# A nanobody interface on Flavobacteriales shikimate kinase

The starting design was a nanobody that lay across a largely helical face of shikimate kinase from Flavobacteriales, touching it with all three complementarity-determining regions (CDRs) and part of its framework. All structures and binding effects were predicted by computation, not measured. Residues are numbered sequentially along each chain, not by an antibody scheme.

Target sequence: MSNTHIIILGYMGCGKSTIAKKLTSVLGFSHVDLDKQIELSIKMSISDFFNINGEIEFRKIEKKILEKSLKSKTQTIISLGGGTPCYYDNMDFILKVSNNVFFINTSLDELTDRLFKEKDSRPLIKSFQSKDSLKEFVAKHLFERIVYYKRSNHTIKDENKSLEDLCNEIISKII

Starting design: DVQLVESGGGLVQPGGSLRLSCAASESISSDDFMAWYRQGPGEQRELVAVIASDGFTYYADSVKGRFTISRDNAKNMVYLLMSNLRPEDTAVYYCNRDGKGPWGQGTQVTVSS

In silico complex, binder last:
Amino acid sequence: MSNTHIIILGYMGCGKSTIAKKLTSVLGFSHVDLDKQIELSIKMSISDFFNINGEIEFRKIEKKILEKSLKSKTQTIISLGGGTPCYYDNMDFILKVSNNVFFINTSLDELTDRLFKEKDSRPLIKSFQSKDSLKEFVAKHLFERIVYYKRSNHTIKDENKSLEDLCNEIISKII
Amino acid sequence: DVQLVESGGGLVQPGGSLRLSCAASESISSDDFMAWYRQGPGEQRELVAVIASDGFTYYADSVKGRFTISRDNAKNMVYLLMSNLRPEDTAVYYCNRDGKGPWGQGTQVTVSS
């Protein structure tokens, strides 16, 4: 499976889109942000869609758009939503069609720090008043999801590394 | 593949204490989440406690304040100290890394009513 799509996944706050955009500029591939593709398809924000239609309907649409994106013949860098690998057979399908699946494994402290700074723009975590309470939520939520993320072909540890270093590590492992 | 071997279970009266041990066959990575699960008779396996890579701990509401998870990476050990045990705590207890298999045989804890 040469020249398969490059899939960037991980927990919210791990910098998936930032890494994907840097890879795009270095490698010259196109970038697809799956959440943005979903929003284009449903013609509203994901948050509004959840409120109107519920999570089950969102996950059905997410699965369809994921499968469509992965069937493209042009090699593409695809960044996923944090929940995308965790539902249905999505991770199985991803691994069937790509051998370039990268989990960005950001430390619990760094995830918490980034998310706390951004919490007002993220409805799921907006209500947390302290880093300690946010860290407890993130730890539990990440633990529920880590089993899916660690199925990736490669785990990239994001601790004390620059964006350049992370991208160079990813590039060195692409086949 | 890390093999995990649970021990320390037994029969105990309500209000009693037990310390479960989990031995890992290889070094436990600083990046690994370590966890204890339990499975009661006819029940699904449920999460009891997690210890994150940086030492942060999470507990299920049913055991919070009574159970303590800890890890000793130098000895490749994970522990669960269980206090004030109740009949509802009766289960096979499993140690786990990152929420995925393979699962060990577990260790039986029985709290007599």
């Amino acid at each position: 499976m040469s020249n398969t799509h490059i899939i960037i996944l991980g927990y919210m706050g791990c910098g998936k889109s930032t890494i994907a955009k840097k890879l795009t500029s270095v490698l010259g591939f196109s970038h697809v942000d799956l959440d943005k593709q979903i929003e284009l398809s449903i013609k509203m924000s994901i948050s509004d869609f959840f409120n109107i239609n519920g999570e089950i309907e969102f996950r059905k649409i997410e699965k369809k758009i994921l499968e469509k994106s992965l069937k493209s013949k042009t090699q593409t860098i695809i960044s996923l939503g944090g929940g995308t690998p965790c539902y249905y057979d999505n991770m199985d399908f991803i691994l069937k069609v790509s051998n370039n699946v990268f989990f960005i494994n950001t430390s619990l402290d760094e995830l918490t720090d980034r998310l706390f700074k951004e919490k007002d723009s993220r409805p799921l975590i907006k209500s947390f008043q302290s880093k300690d309470s946010l860290k407890e939520f993130v730890a539990k939520h990440l633990f529920e999801r880590i089993v899916y993320y660690k199925r990736s072909n490669h785990t990239i540890k994001d601790e004390n590394k620059s964006l350049e270093d992370l991208c160079n590590e990813i590039i060195s492992k692409i086949i | 593949d890390v093999q995990l071997v649970e021990s320390g279970g037994g029969l105990v009266q309500p209000g009693g204490s037990l310390r479960l041990s989990c031995a890992a066959s290889e070094s436990i990575s600083s990046d690994d989440f370590m966890a204890w699960y339990r499975q009661g008779p006819g029940e699904q396996r449920e999460l009891v406690a997690v210890i994150a890579s940086d030492g942060f701990t999470y507990y299920a509401d049913s055991v919070k304040g009574r159970f303590t998870i800890s890890r000793d990476n130098a000895k490749n050990m994970v522990y669960l100290l269980m206090s004030n045990l109740r009949p509802e705590d009766t289960a096979v207890y499993y140690c786990n890394r990152d929420g995925k298999g393979p699962w060990g045989q577990g260790t039986q804890v029985t709290v007599s009513s």

The target's Phe143 sat at the centre, surrounded by binder residues Phe33, Ala35, Tyr37, Leu47 and Val50. On one side, the binder's Phe56 and Tyr58 covered the target helix from Lys135 to Lys140. On the other, the binder's Asp32 and Asp98 formed salt bridges with target Lys150, and its Asp31 paired with target Lys157.

## The CDR loops on the helical face

The first trial changed binder phenylalanine 56 to leucine and was predicted to impair binding severely. The CDR2 ring had rested against target Leu108, Lys135, Glu136 and Ala139. The leucine variant could not be placed reliably, so it offered no new contacts to explain the loss.

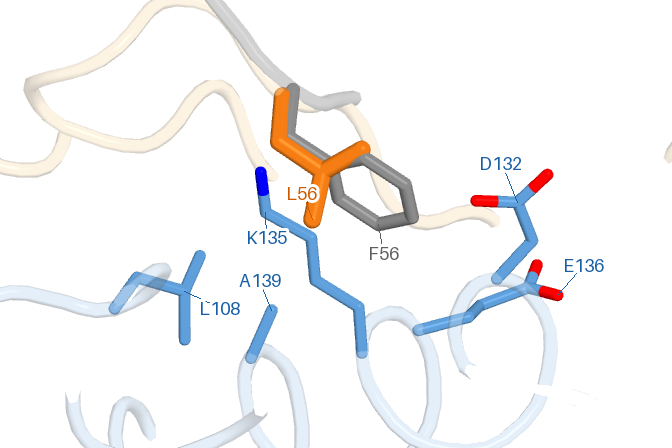
Phenylalanine 56 to leucine near target Leu108, Lys135, Glu136 and Ala139, with the old side chain gray, the new one orange and target residues blue. In every panel, a dashed line is a polar contact in that particular model; the description keeps to bonds found in a majority of the models.

Changing aspartate 98 to methionine in CDR3 was also expected to hurt greatly. The aspartate had touched target Ile146 and paired with Lys150, whereas the variant had no dependable binding orientation. Methionine cannot form a salt bridge, which suggested that the charge mattered.

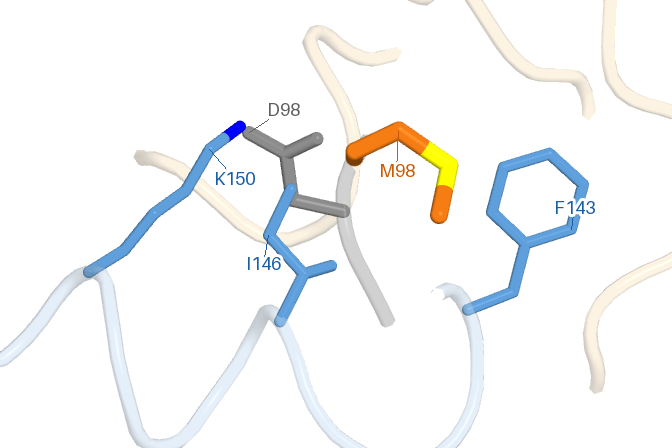
Aspartate 98 to methionine, with target Phe143, Ile146 and Lys150.

A large predicted impairment followed the substitution of phenylalanine 33 to lysine in CDR1. The ring had nestled against target Leu142 and Phe143, and no convincing complex emerged without it. Burying a charge beside those nonpolar side chains would probably be costly.

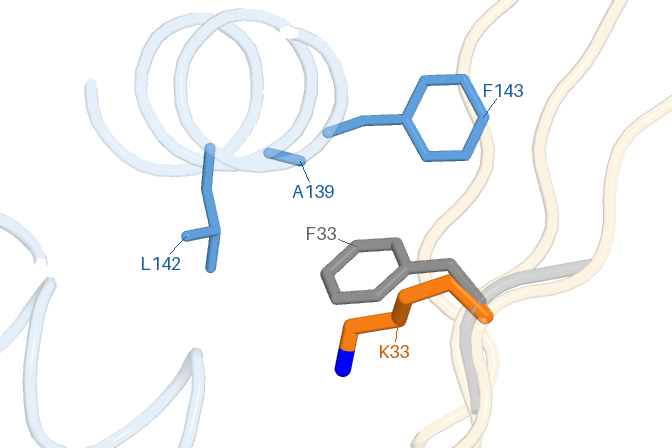
Phenylalanine 33 to lysine, overlaid on the earlier pose beside target Ala139, Leu142 and Phe143.

The next trial, aspartate 54 to methionine in CDR2, was expected to hurt binding badly. The aspartate had formed a salt bridge with target Lys135 while lying near the like charge of target Asp109. Its polar interactions may have outweighed that repulsion, although the variant's position was too uncertain to tell.

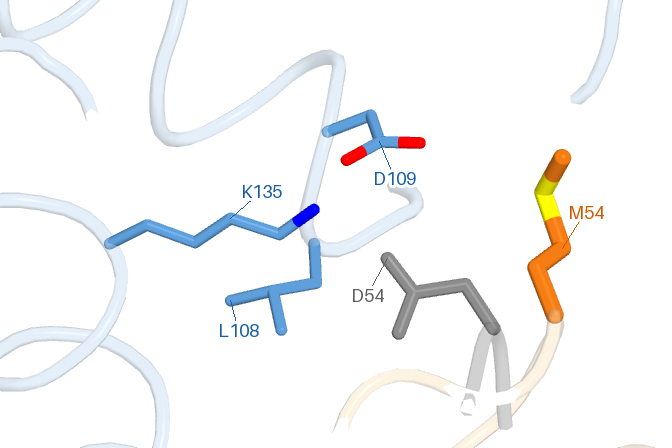
Aspartate 54 to methionine, with target Leu108, Asp109 and Lys135.

Changing binder phenylalanine 33 to isoleucine was predicted to impair binding sharply. Although the side chain stayed nonpolar, the nanobody lost its well-defined placement. A shorter, branched residue perhaps could not cover target Leu142 and Phe143 as the ring had.

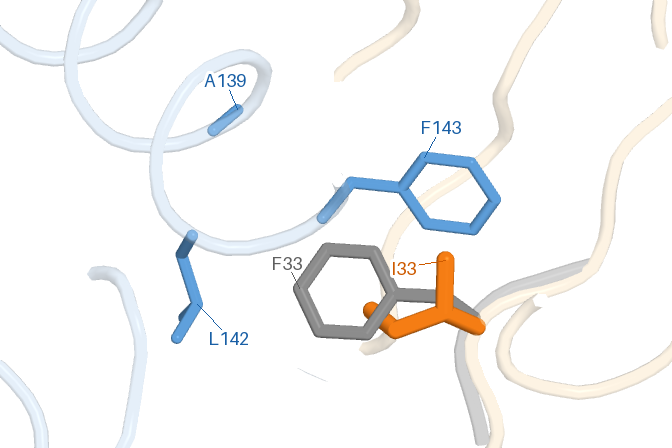
Phenylalanine 33 to isoleucine, overlaid on the earlier pose near target Ala139, Leu142 and Phe143.

## The aromatic contacts of CDR1 and CDR2

The substitution of tyrosine 58 to tryptophan in CDR2 was predicted to improve binding greatly over the starting design. Both residues lay against target Glu136 and Lys140, so a change of partners did not explain the gain. The broader indole may have covered the aliphatic parts of those side chains more fully. Trp58 was carried forward.

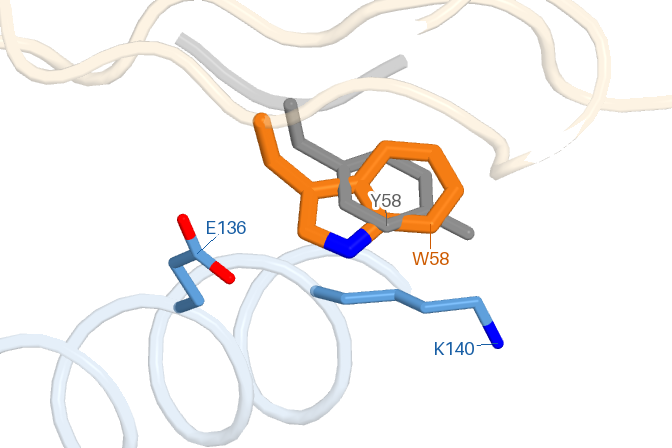
Tyrosine 58 to tryptophan, with target Glu136 and Lys140.

Phenylalanine 33 to isoleucine was then tried in this new background, and was again expected to hurt severely. In the best design so far, the binder's ring reached target Ile146 as well as Leu142 and Phe143. Isoleucine left the complex poorly defined, suggesting that binder Trp58 could not compensate for disruption at the centre.

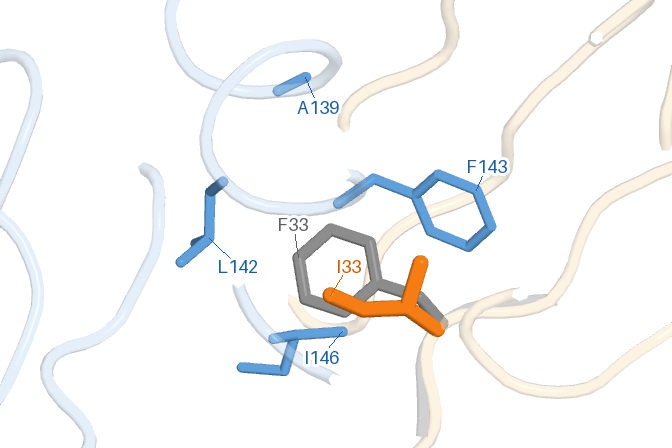
Phenylalanine 33 to isoleucine, overlaid on the earlier pose beside target Leu142, Phe143 and Ile146.

For phenylalanine 33 to leucine, the prediction was likewise a large impairment. Leucine still touched target Leu142 and Phe143, but met Leu108 instead of Ile146. Binder Asp32 gained contacts with target Ser107 and Leu108 while losing its salt bridge to Lys150, and binder Asp31 lost its backbone hydrogen bond to that lysine. The ring therefore seemed to help position the surrounding loop, and Phe33 was retained.

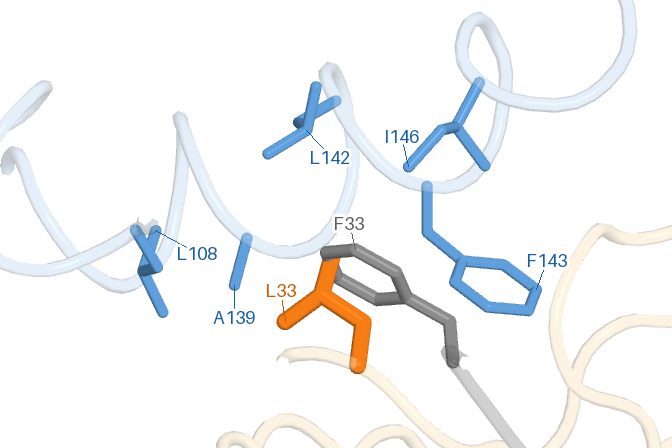
Phenylalanine 33 to leucine, with target Leu108, Leu142, Phe143 and Ile146.

## The CDR2 edge

One trial combined phenylalanine 56 to histidine with tryptophan 58 to phenylalanine, and the pair was expected to hurt binding. Binder His56 gained a hydrogen bond to target Glu136 but left Ala139. Binder Phe58 kept target Lys140 and exchanged Glu136 for Ala139 and Phe143. The salt bridge from binder Lys64 to target Glu136 also disappeared. Neither substitution could be blamed alone, and neither was kept.

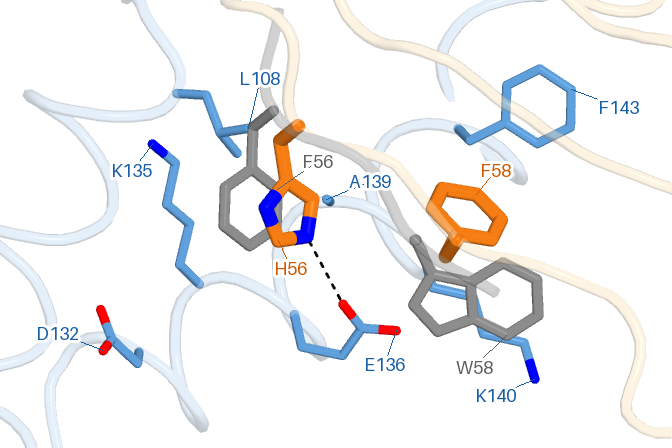
Phenylalanine 56 to histidine and tryptophan 58 to phenylalanine, with target Leu108, Glu136, Ala139, Lys140 and Phe143.

Changing phenylalanine 56 to isoleucine left predicted binding about the same. Isoleucine held on to target Leu108 and Lys135 but gave up Glu136 and Ala139. New contacts from binder Phe33 to target Leu108, and from binder Leu47 to target Lys140, may have compensated. A ring thus appeared dispensable here, at least alongside Trp58, which the earlier leucine variant had lacked. The best design so far was unchanged.

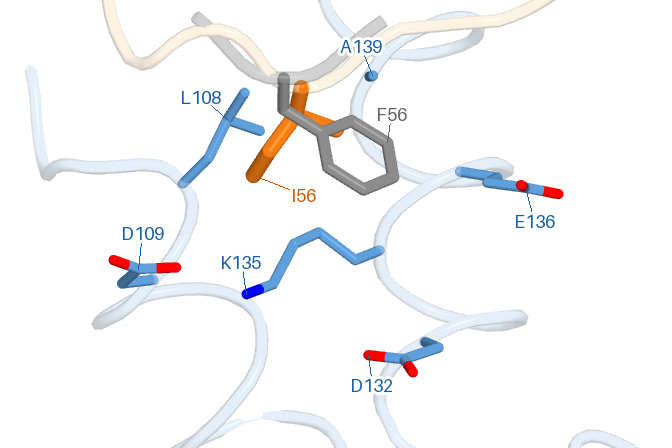
Phenylalanine 56 to isoleucine, with target Leu108, Lys135, Glu136 and Ala139.

The substitution of alanine 52 to methionine was expected to help. The binder's alanine had only grazed target Leu108, whereas methionine settled against both Leu108 and Ala139. Its long, flexible side chain plausibly filled spare room between these nonpolar residues. Met52 joined Trp58 in the best design so far.

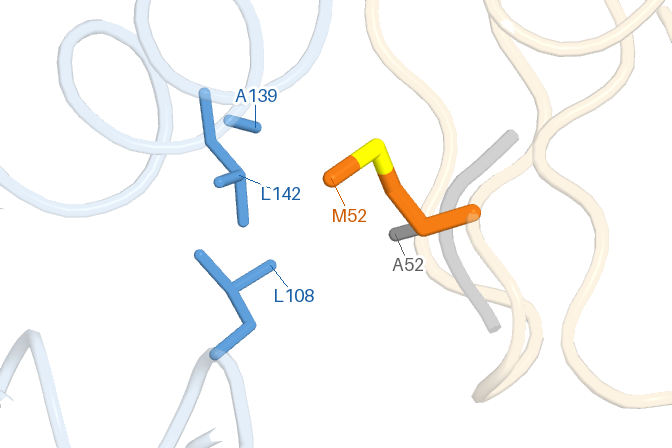
Alanine 52 to methionine, with target Leu108, Ala139 and Leu142.

## The polar rim and the surroundings of target Phe143

Changing aspartate 31 to tryptophan in CDR1 was predicted to impair binding heavily. The aspartate had made a salt bridge to target Lys157 and a backbone hydrogen bond to Lys150, while tryptophan found no lasting partner. Binder Met52 also lost target Ala139, and binder Asp98 shifted its packing from target Ile146 and Lys150 to Val147. A bulky neutral ring appeared poorly suited to this positive rim.

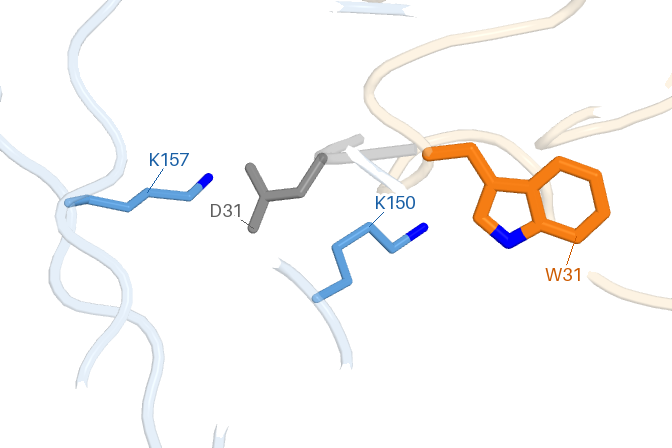
Aspartate 31 to tryptophan, with target Lys150 and Lys157.

With binder aspartate 98 changed to glycine, binding was expected to be badly hurt. The side chain that had engaged target Ile146 and Lys150 was gone, and no reliable complex was obtained. Glycine may also have loosened the loop, but the similar result with methionine pointed to the missing carboxylate as a shared cause.

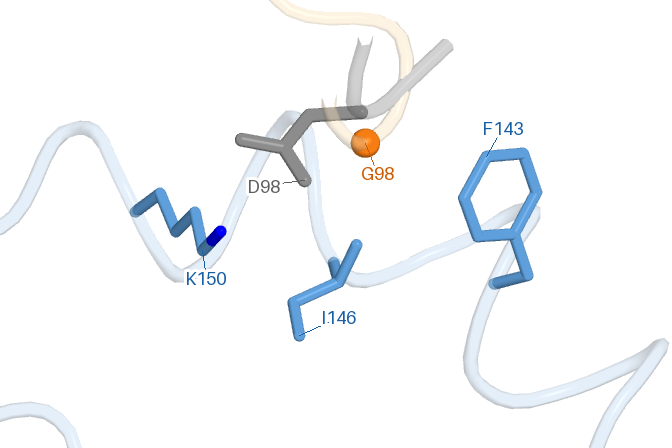
Aspartate 98 to glycine, with target Phe143, Ile146 and Lys150.

Phenylalanine 56 to glutamine and glycine 99 to asparagine, made together, were predicted to improve binding. Binder Gln56 stayed against target Leu108 and traded the ring's other packing for hydrogen bonds to target Asp109 and Lys135. Where glycine had scarcely reached the target, binder Asn99 leaned on Phe143 and hydrogen-bonded to its backbone.

Further hydrogen bonds linked binder Ser30, Ser53 and Asp54 to target Lys157, Asn105 and Leu108, respectively. Binder Asp54 no longer crowded target Asp109, although binder Asp31 lost its salt bridge and Asp98 its contact with target Ile146. Better polar matching probably contributed, but the two substitutions' effects could not be separated. Both were carried forward.

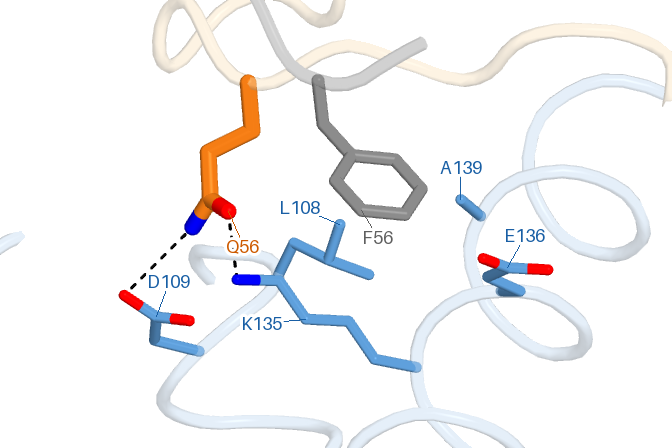
Phenylalanine 56 to glutamine, with target Leu108, Asp109 and Lys135.

Pairing serine 30 to methionine with valine 50 to glycine was expected to hurt greatly. Binder Ser30 had bonded through its backbone to target Lys157, and binder Val50 had flanked target Phe143. The variant had no trustworthy placement. Removing the valine may have opened a central cavity, though the added bulk at position 30 could also have been responsible.

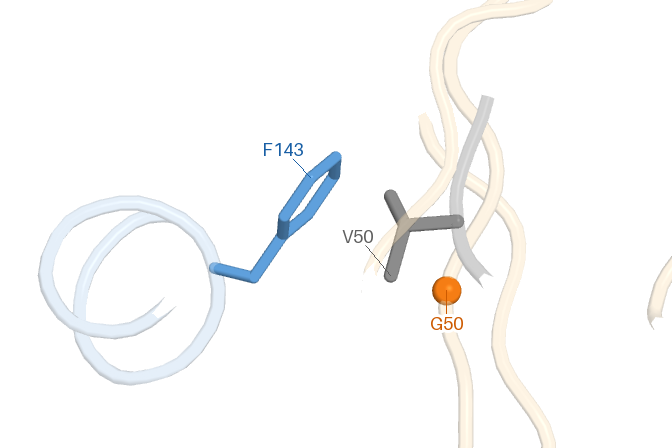
Valine 50 to glycine, with target Phe143.

## The interface as a whole

The best design overall carried alanine 52 to methionine, phenylalanine 56 to glutamine, tyrosine 58 to tryptophan and glycine 99 to asparagine. It was predicted to bind far better than the starting design, and its interface was modelled with confidence.

Final design: DVQLVESGGGLVQPGGSLRLSCAASESISSDDFMAWYRQGPGEQRELVAVIMSDGQTWYADSVKGRFTISRDNAKNMVYLLMSNLRPEDTAVYYCNRDNKGPWGQGTQVTVSS

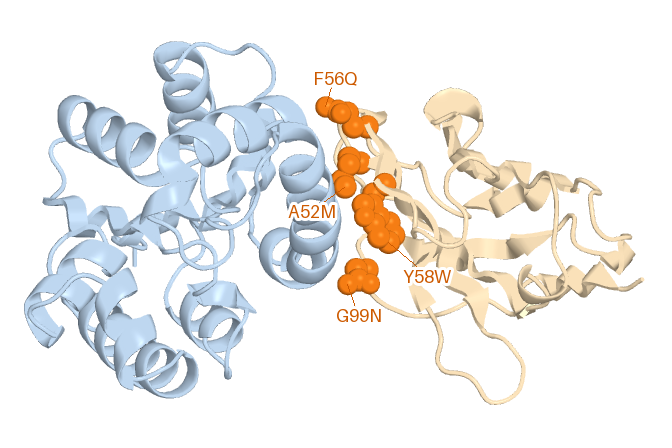
The whole final complex, with the target pale blue, the binder pale orange and the side chains that differ from the start as orange spheres.

The predictions favored a nonpolar enclosure around target Phe143, formed by binder Phe33, Ala35, Tyr37, Leu47 and Val50, with phenylalanine preferred to every alternative tried at position 33. Beside it, they favored methionine at binder position 52, against target Ala139, and tryptophan at 58, over target Glu136 and Lys140. Glutamine at 56 and asparagine at 99 were favored as a pair, both supplying hydrogen bonds. At the rim, the preference was for aspartate at binder positions 31, 54 and 98, the last paired with target Lys150. On this computed evidence, the changes to avoid were replacing the ring at 33, exchanging those aspartates for nonpolar residues or glycine, and removing the side chain at 50 while enlarging the one at 30.